A minibinder against a phosphoribulokinase/uridine kinase domain-containing protein from Pezizales

The surface that the binder covered on this Pezizales protein, a phosphoribulokinase/uridine kinase domain-containing protein, was made of short helical stretches and the loops beside them. It presented alanine, valine, leucine, methionine and proline side chains, with several acidic residues and a lysine among them. The 84-residue binder lay against it with its first two helices and the loop that joins them. Every structure and every effect on binding described here was computed, not measured.

Target sequence: MEQVIKELVEHTNQKLSTLPSKTRLLISVSGIPGSGKTTLARRVTEGLNAVSKIGDVAAMIPMDGYHLTRATLSAMPDPIEAHARRGAPFTFDPVSLKLLIQQVKAPLEEEERLIYAPSFDHAIKDPVEDDIKILSSQRVLIFEGNYLSMGTDVWGDIARLFDELWFVEVDRGIARERLIARHLKAGLADTREAAAKRADENDLPNGDYLVANGLKPHRVIRSVEDQEYARSG

Starting binder sequence: MSDDDDDDDEDEKIVEAFLKSYEKQEKLLEQSPDLNENDRKWLAEMLENIADYLKKHGDDDDGKDGKSDEVAESLADLLKKLRR

In the starting model, the binder's first helix placed I14 and F18 against the target's A71, S74 and A75, while binder K24 paired with target D93 and E129. Binder L28, S32 and L35 gathered around target L99. From the second helix, binder D39, W42 and L43 met target V95, and M46, N49 and Y53 continued along target L68, M76, P77 and A75. Each mutant was made from the working design, meaning the best design up to that point, and was compared with it. All swaps were in the binder.

Mutant 1. From what the model said, D39A likely had no effect on binding. In the second helix, D39 had rested against target V95 and K98 and formed a salt bridge with K98, but it also sat close to the like charge of target D157. Alanine kept only the V95 contact, and binder N36 picked up a hydrogen bond to K98. Losing an attraction and a repulsion together may have evened out. The starting design remained the working design.

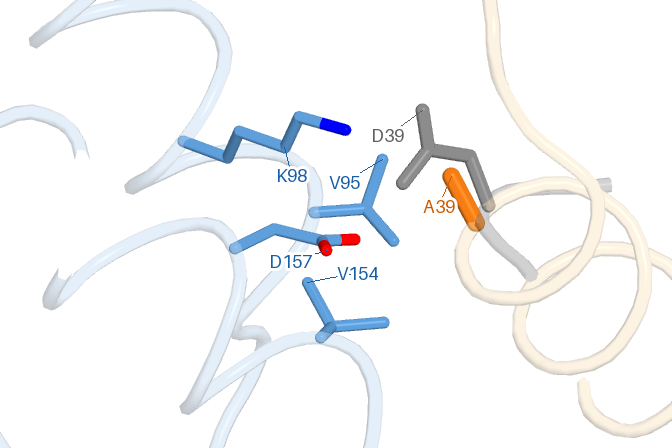
D39A beside target V95, K98, V154 and D157, with the old side chain in gray, the new one in orange and the target's residues in blue. Each close-up shows one of several predicted models, with close polar atoms joined by dashes; the description keeps to bonds found in a majority of the models.

Mutant 2. K27R was expected to leave the complex with the target unchanged. Neither lysine nor arginine at this first-helix position held a lasting contact with the target. The swap preserved the positive charge and gave the interface nothing new, and it was not kept.

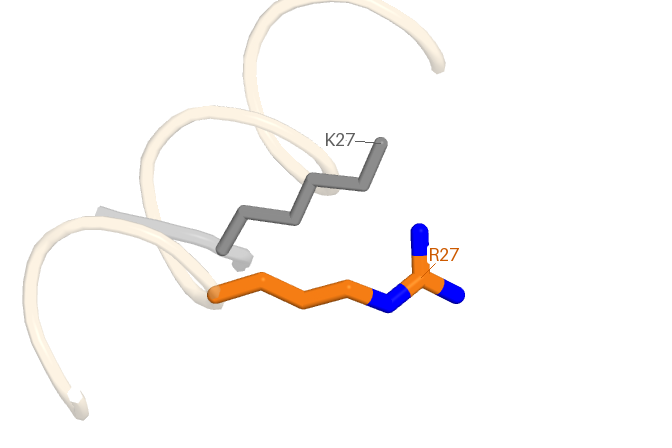
K27R, with no target residue near enough to be drawn.

Mutant 3. In terms of predicted binding, D39G was neither a gain nor a loss relative to the working design. Glycine gave up the salt bridge with target K98, removed the charge near D157 and only grazed V95 and V154. Together with the alanine result, this suggested that the aspartate side chain brought little net benefit. D39 stayed.

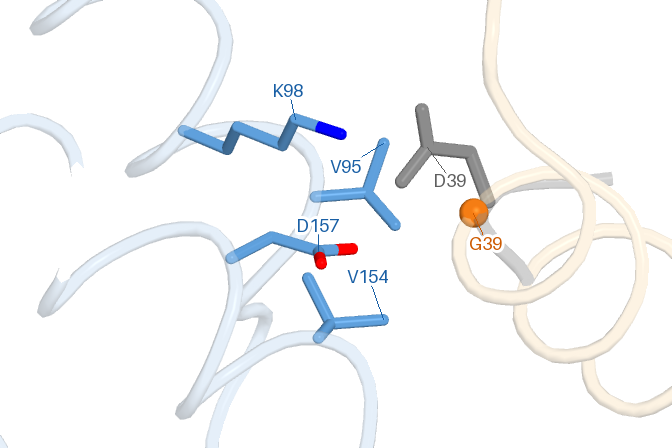
D39G with target V95, K98, V154 and D157.

Mutant 4. E30R and K55R, made together, left modelled binding about where it was. Position 30 lay in the first helix and position 55 in the second, and neither engaged the target before or after. The pair made the binder more positive, including a full charge reversal at 30, but the new arginines found no partner. Neither swap was carried forward.

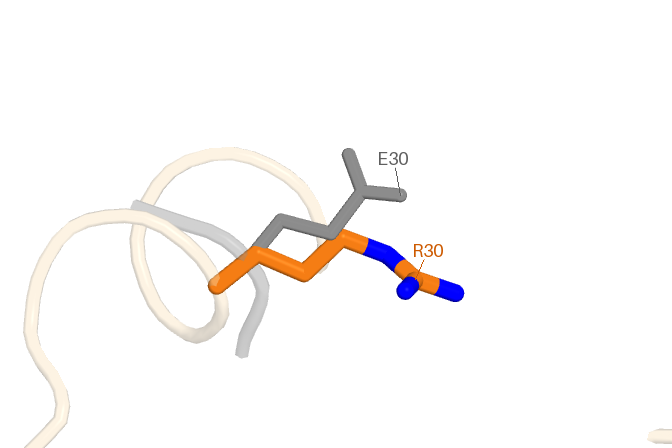
E30R, with no target residue within drawing range.

Mutant 5. According to the model, Y53M likely made no difference to binding. Methionine lay against target A75 as the tyrosine had, while elsewhere binder I14 lost touch with target A71. A flexible nonpolar chain apparently covered the small alanine about as well as an aromatic ring did. The working design kept Y53.

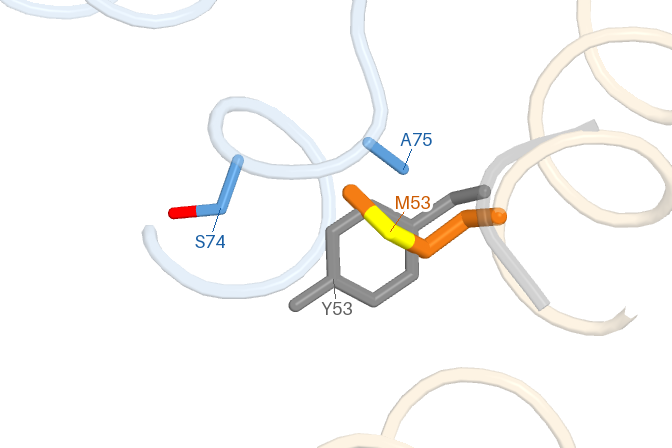
Y53M next to target S74 and A75.

Mutant 6. D8E was expected to make the complex neither stronger nor weaker. This residue belonged to the acidic run at the start of the first helix and stayed clear of the target in both forms. Lengthening it by one methylene group kept the charge and created no contact, and the swap was dropped.

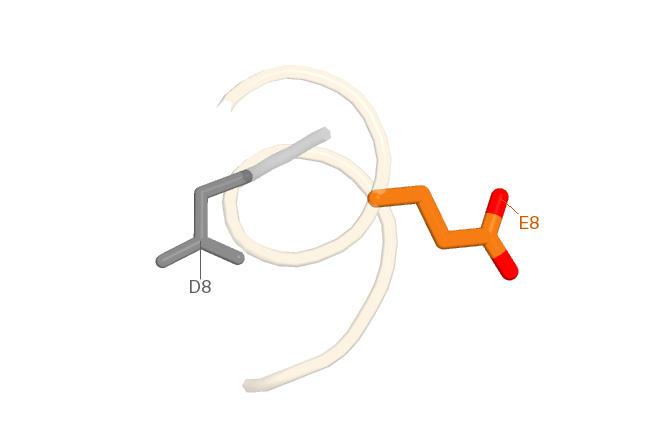
D8E, with the old binder laid onto the new pose and no target residue close enough to show.

Mutant 7. For predicted binding, L28M came out level with the working design. The first-helix leucine had leaned on target L99, and methionine kept that contact while also reaching S96. Both side chains are hydrophobic and similar in size, which probably explained why either suited the target's leucine. The added reach brought no clear benefit, so L28 stayed.

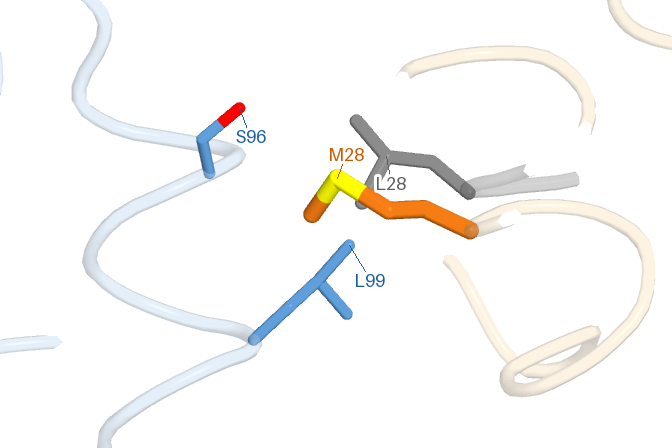
L28M against target S96 and L99.

Mutant 8. S32P left computed binding essentially unchanged. The serine, in the loop between the helices, had touched target L99. Proline, which restricts the backbone, made no consistent contact, and the binder shifted its pose on the target. The serine's contact therefore seemed dispensable, although the shift made this a less clean test of one side chain. The swap was not adopted.

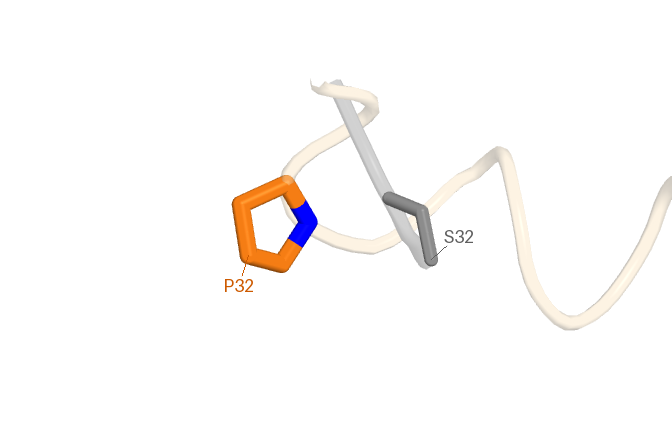
S32P, with the old binder overlaid on the new pose and no target residue near enough to appear.

Mutant 9. From what the model said, K24E likely had no effect on binding. The first-helix lysine had formed salt bridges with target D93 and E129, and glutamate lost them without finding anything else. A charge reversal beside acidic residues might have looked costly, but exposed salt bridges compete with water and often contribute little, which may have been the case here. K24 was retained.

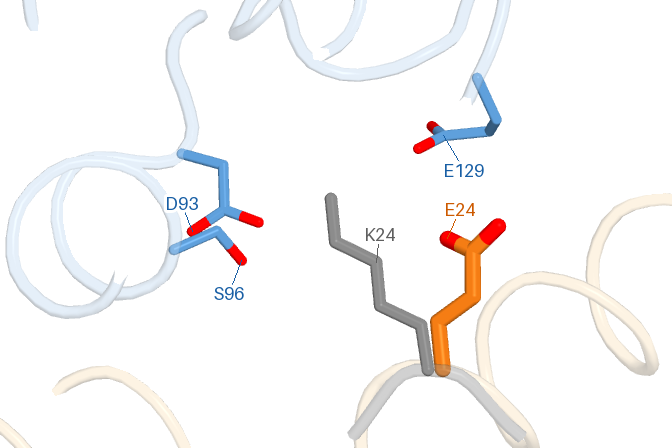
K24E near target D93, S96 and E129.

Mutant 10. D39Y was expected to weaken the complex with the target severely. Aspartate had fitted against target V95 and K98, but with tyrosine the model could no longer place the binder reliably, so no new contacts could be read. Since alanine and glycine had both been tolerated, loss of the charge was an unlikely cause. More plausibly, there was too little room for a large ring. The swap was rejected.

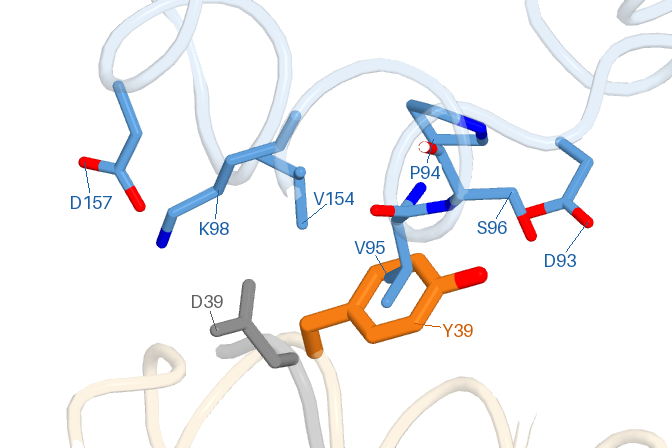
D39Y laid onto the earlier design's pose, among target residues including V95, K98, V154 and D157.

Mutant 11. In terms of predicted binding, W42F with M46L was an improvement over the working design. Both positions lay in the second helix. W42 had spanned target L68, D93, P94 and V95, and phenylalanine kept the D93, P94 and V95 contacts while releasing L68. M46 had rested on target L68 and M76, whereas leucine only brushed L68 and T72. Binder N49 also left target P77. The thinner contacts did not explain the gain. Smaller hydrophobic side chains may have let the helix seat more comfortably, but neither swap could be credited alone. Both were carried into the new working design.

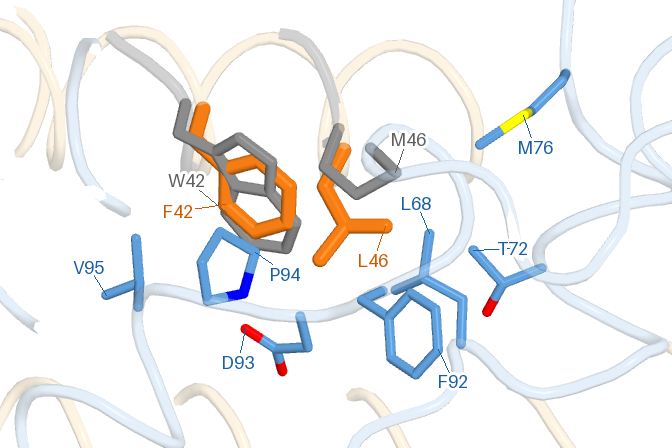
W42F and M46L with target L68, T72, M76, F92, D93, P94 and V95.

Mutant 12. L35F with L46A weakened modelled binding to the target. In the working design, L35 in the loop had lightly touched target V95 and L99, and L46 had lightly touched L68 and T72. Neither replacement held on to the target. Binder S32 also came away from L99 and D39 from V95, though N49 regained P77. The ring may have unsettled the loop, or the alanine may have left a gap over L68, and the paired swaps could not separate these possibilities. Both leucines stayed.

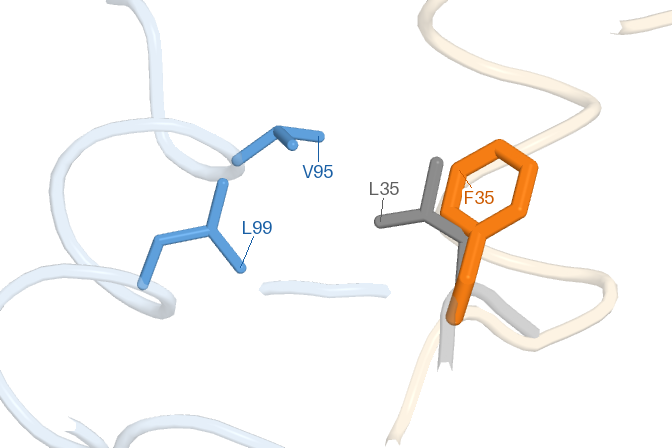
L35F beside target V95 and L99.

Mutant 13. The model indicated that Q31L likely left binding as it was. Neither glutamine nor leucine at this position, late in the first helix, settled against the target, and binder I14 lost its contact with target A71. The extra hydrophobic surface apparently had nothing to bury itself against. The swap was not kept.

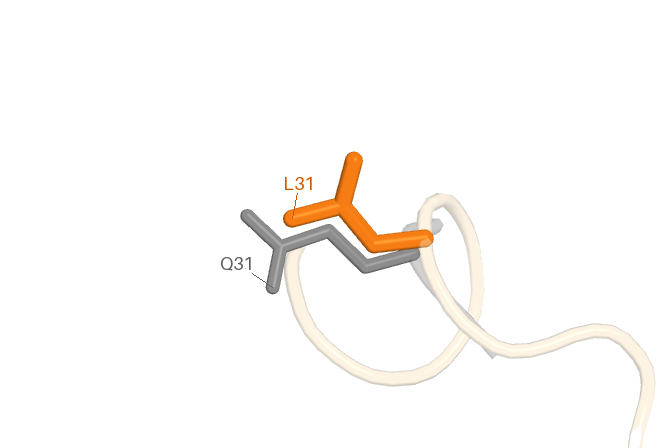
Q31L, with no target residue close enough to be included.

Mutant 14. F42I was expected to leave the strength of the complex unchanged. Phenylalanine had covered target D93, P94 and V95, while the branched isoleucine met V95 and V154. Binder N38 gained a hydrogen bond to target D153, and L46 settled onto L68. In exchange, binder I14 left A71, N36 lost its hydrogen bond to D157, and D39 no longer lay against K98. Position 42 thus seemed to need no aromatic ring, at least when another hydrophobic group covered V95. F42 stayed.

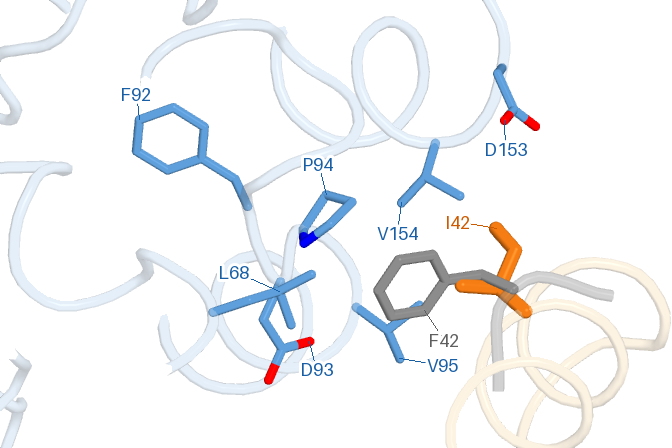
F42I with target residues including D93, P94, V95, D153 and V154.

Mutant 15. For predicted binding, I50D was a step forward from the working design. The second-helix isoleucine had made no lasting contact with the target, and aspartate only skimmed A75. The clearer changes were nearby, where binder L46 settled onto target L68 and N49 onto A75. With no salt bridge to account for it, the benefit was probably indirect, perhaps through a small adjustment in how the helix lay. I50D joined the working design.

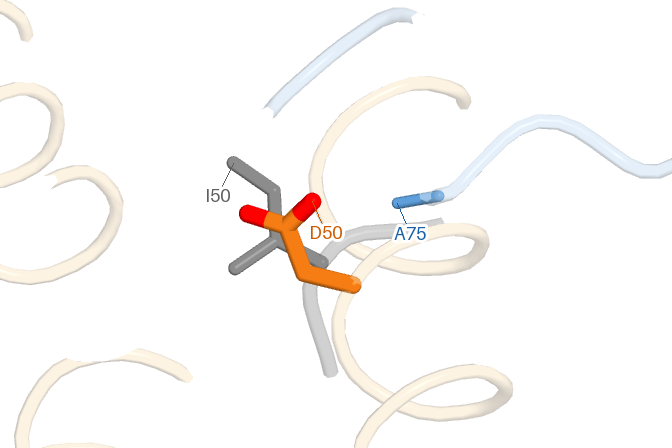
I50D near target A75.

Mutant 16. L43F strengthened computed binding to the target. Leucine and phenylalanine both bore on target V95 from the second helix, and the broader ring may have covered that valine more fully. Binder N36 lost its hydrogen bond to target D157, while D39 was no longer close to that residue's like charge. Relief of this repulsion could have helped, although the earlier swaps that removed the charge at 39 had brought no gain. L43F was carried forward.

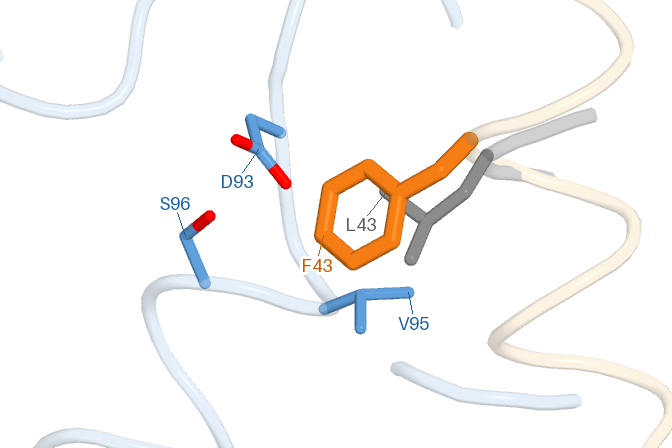
L43F with target D93, V95 and S96.

Mutant 17. From what the model said, K27R, now made in the updated working design, likely had no effect on binding. The lysine had still been free of the target, but this time arginine formed a salt bridge with target D130. As with K24E, a change in charge pairing along the first helix seemed to count for little. The swap was not kept.

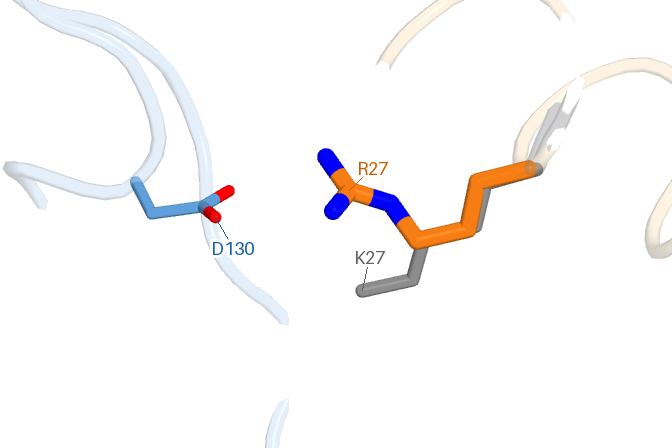
K27R with target D130.

The best design overall was mutant 16, which carried W42F, L43F, M46L and I50D, all in the second helix. Its predicted binding was far better than that of the starting design, and its interface was modelled with confidence.

Final binder sequence: MSDDDDDDDEDEKIVEAFLKSYEKQEKLLEQSPDLNENDRKFFAELLENDADYLKKHGDDDDGKDGKSDEVAESLADLLKKLRR

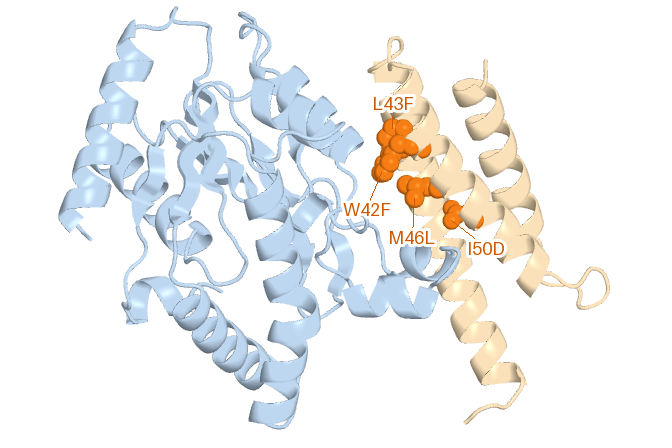
The whole final complex, with the target in pale blue, the binder in pale orange and the side chains that differ from the start as orange spheres.

The predictions favored a binder whose second helix laid well-fitted hydrophobic side chains over target V95, P94 and L68. Phenylalanine was preferred to leucine at binder position 43, against V95. Phenylalanine at 42 with leucine at 46, over L68, was preferred to the tryptophan and methionine pair, and isoleucine served about as well as phenylalanine at 42. At 50, on the edge of the interface, aspartate was favored over isoleucine. Around this core, leucine or methionine at 28 suited target L99, and tyrosine or methionine at 53 suited A75. Binder I14 and F18 covered target A71 and A75, though neither was varied.

Position 39 appeared to need a small side chain, with aspartate, alanine and glycine all tolerated. The predictions argued most strongly against tyrosine there, and also against combining phenylalanine at 35 with alanine at 46. They gave little reason to pursue salt bridges with the target's D93, E129 or D130, or to vary binder positions 8, 30, 31 and 55, which stayed off the target.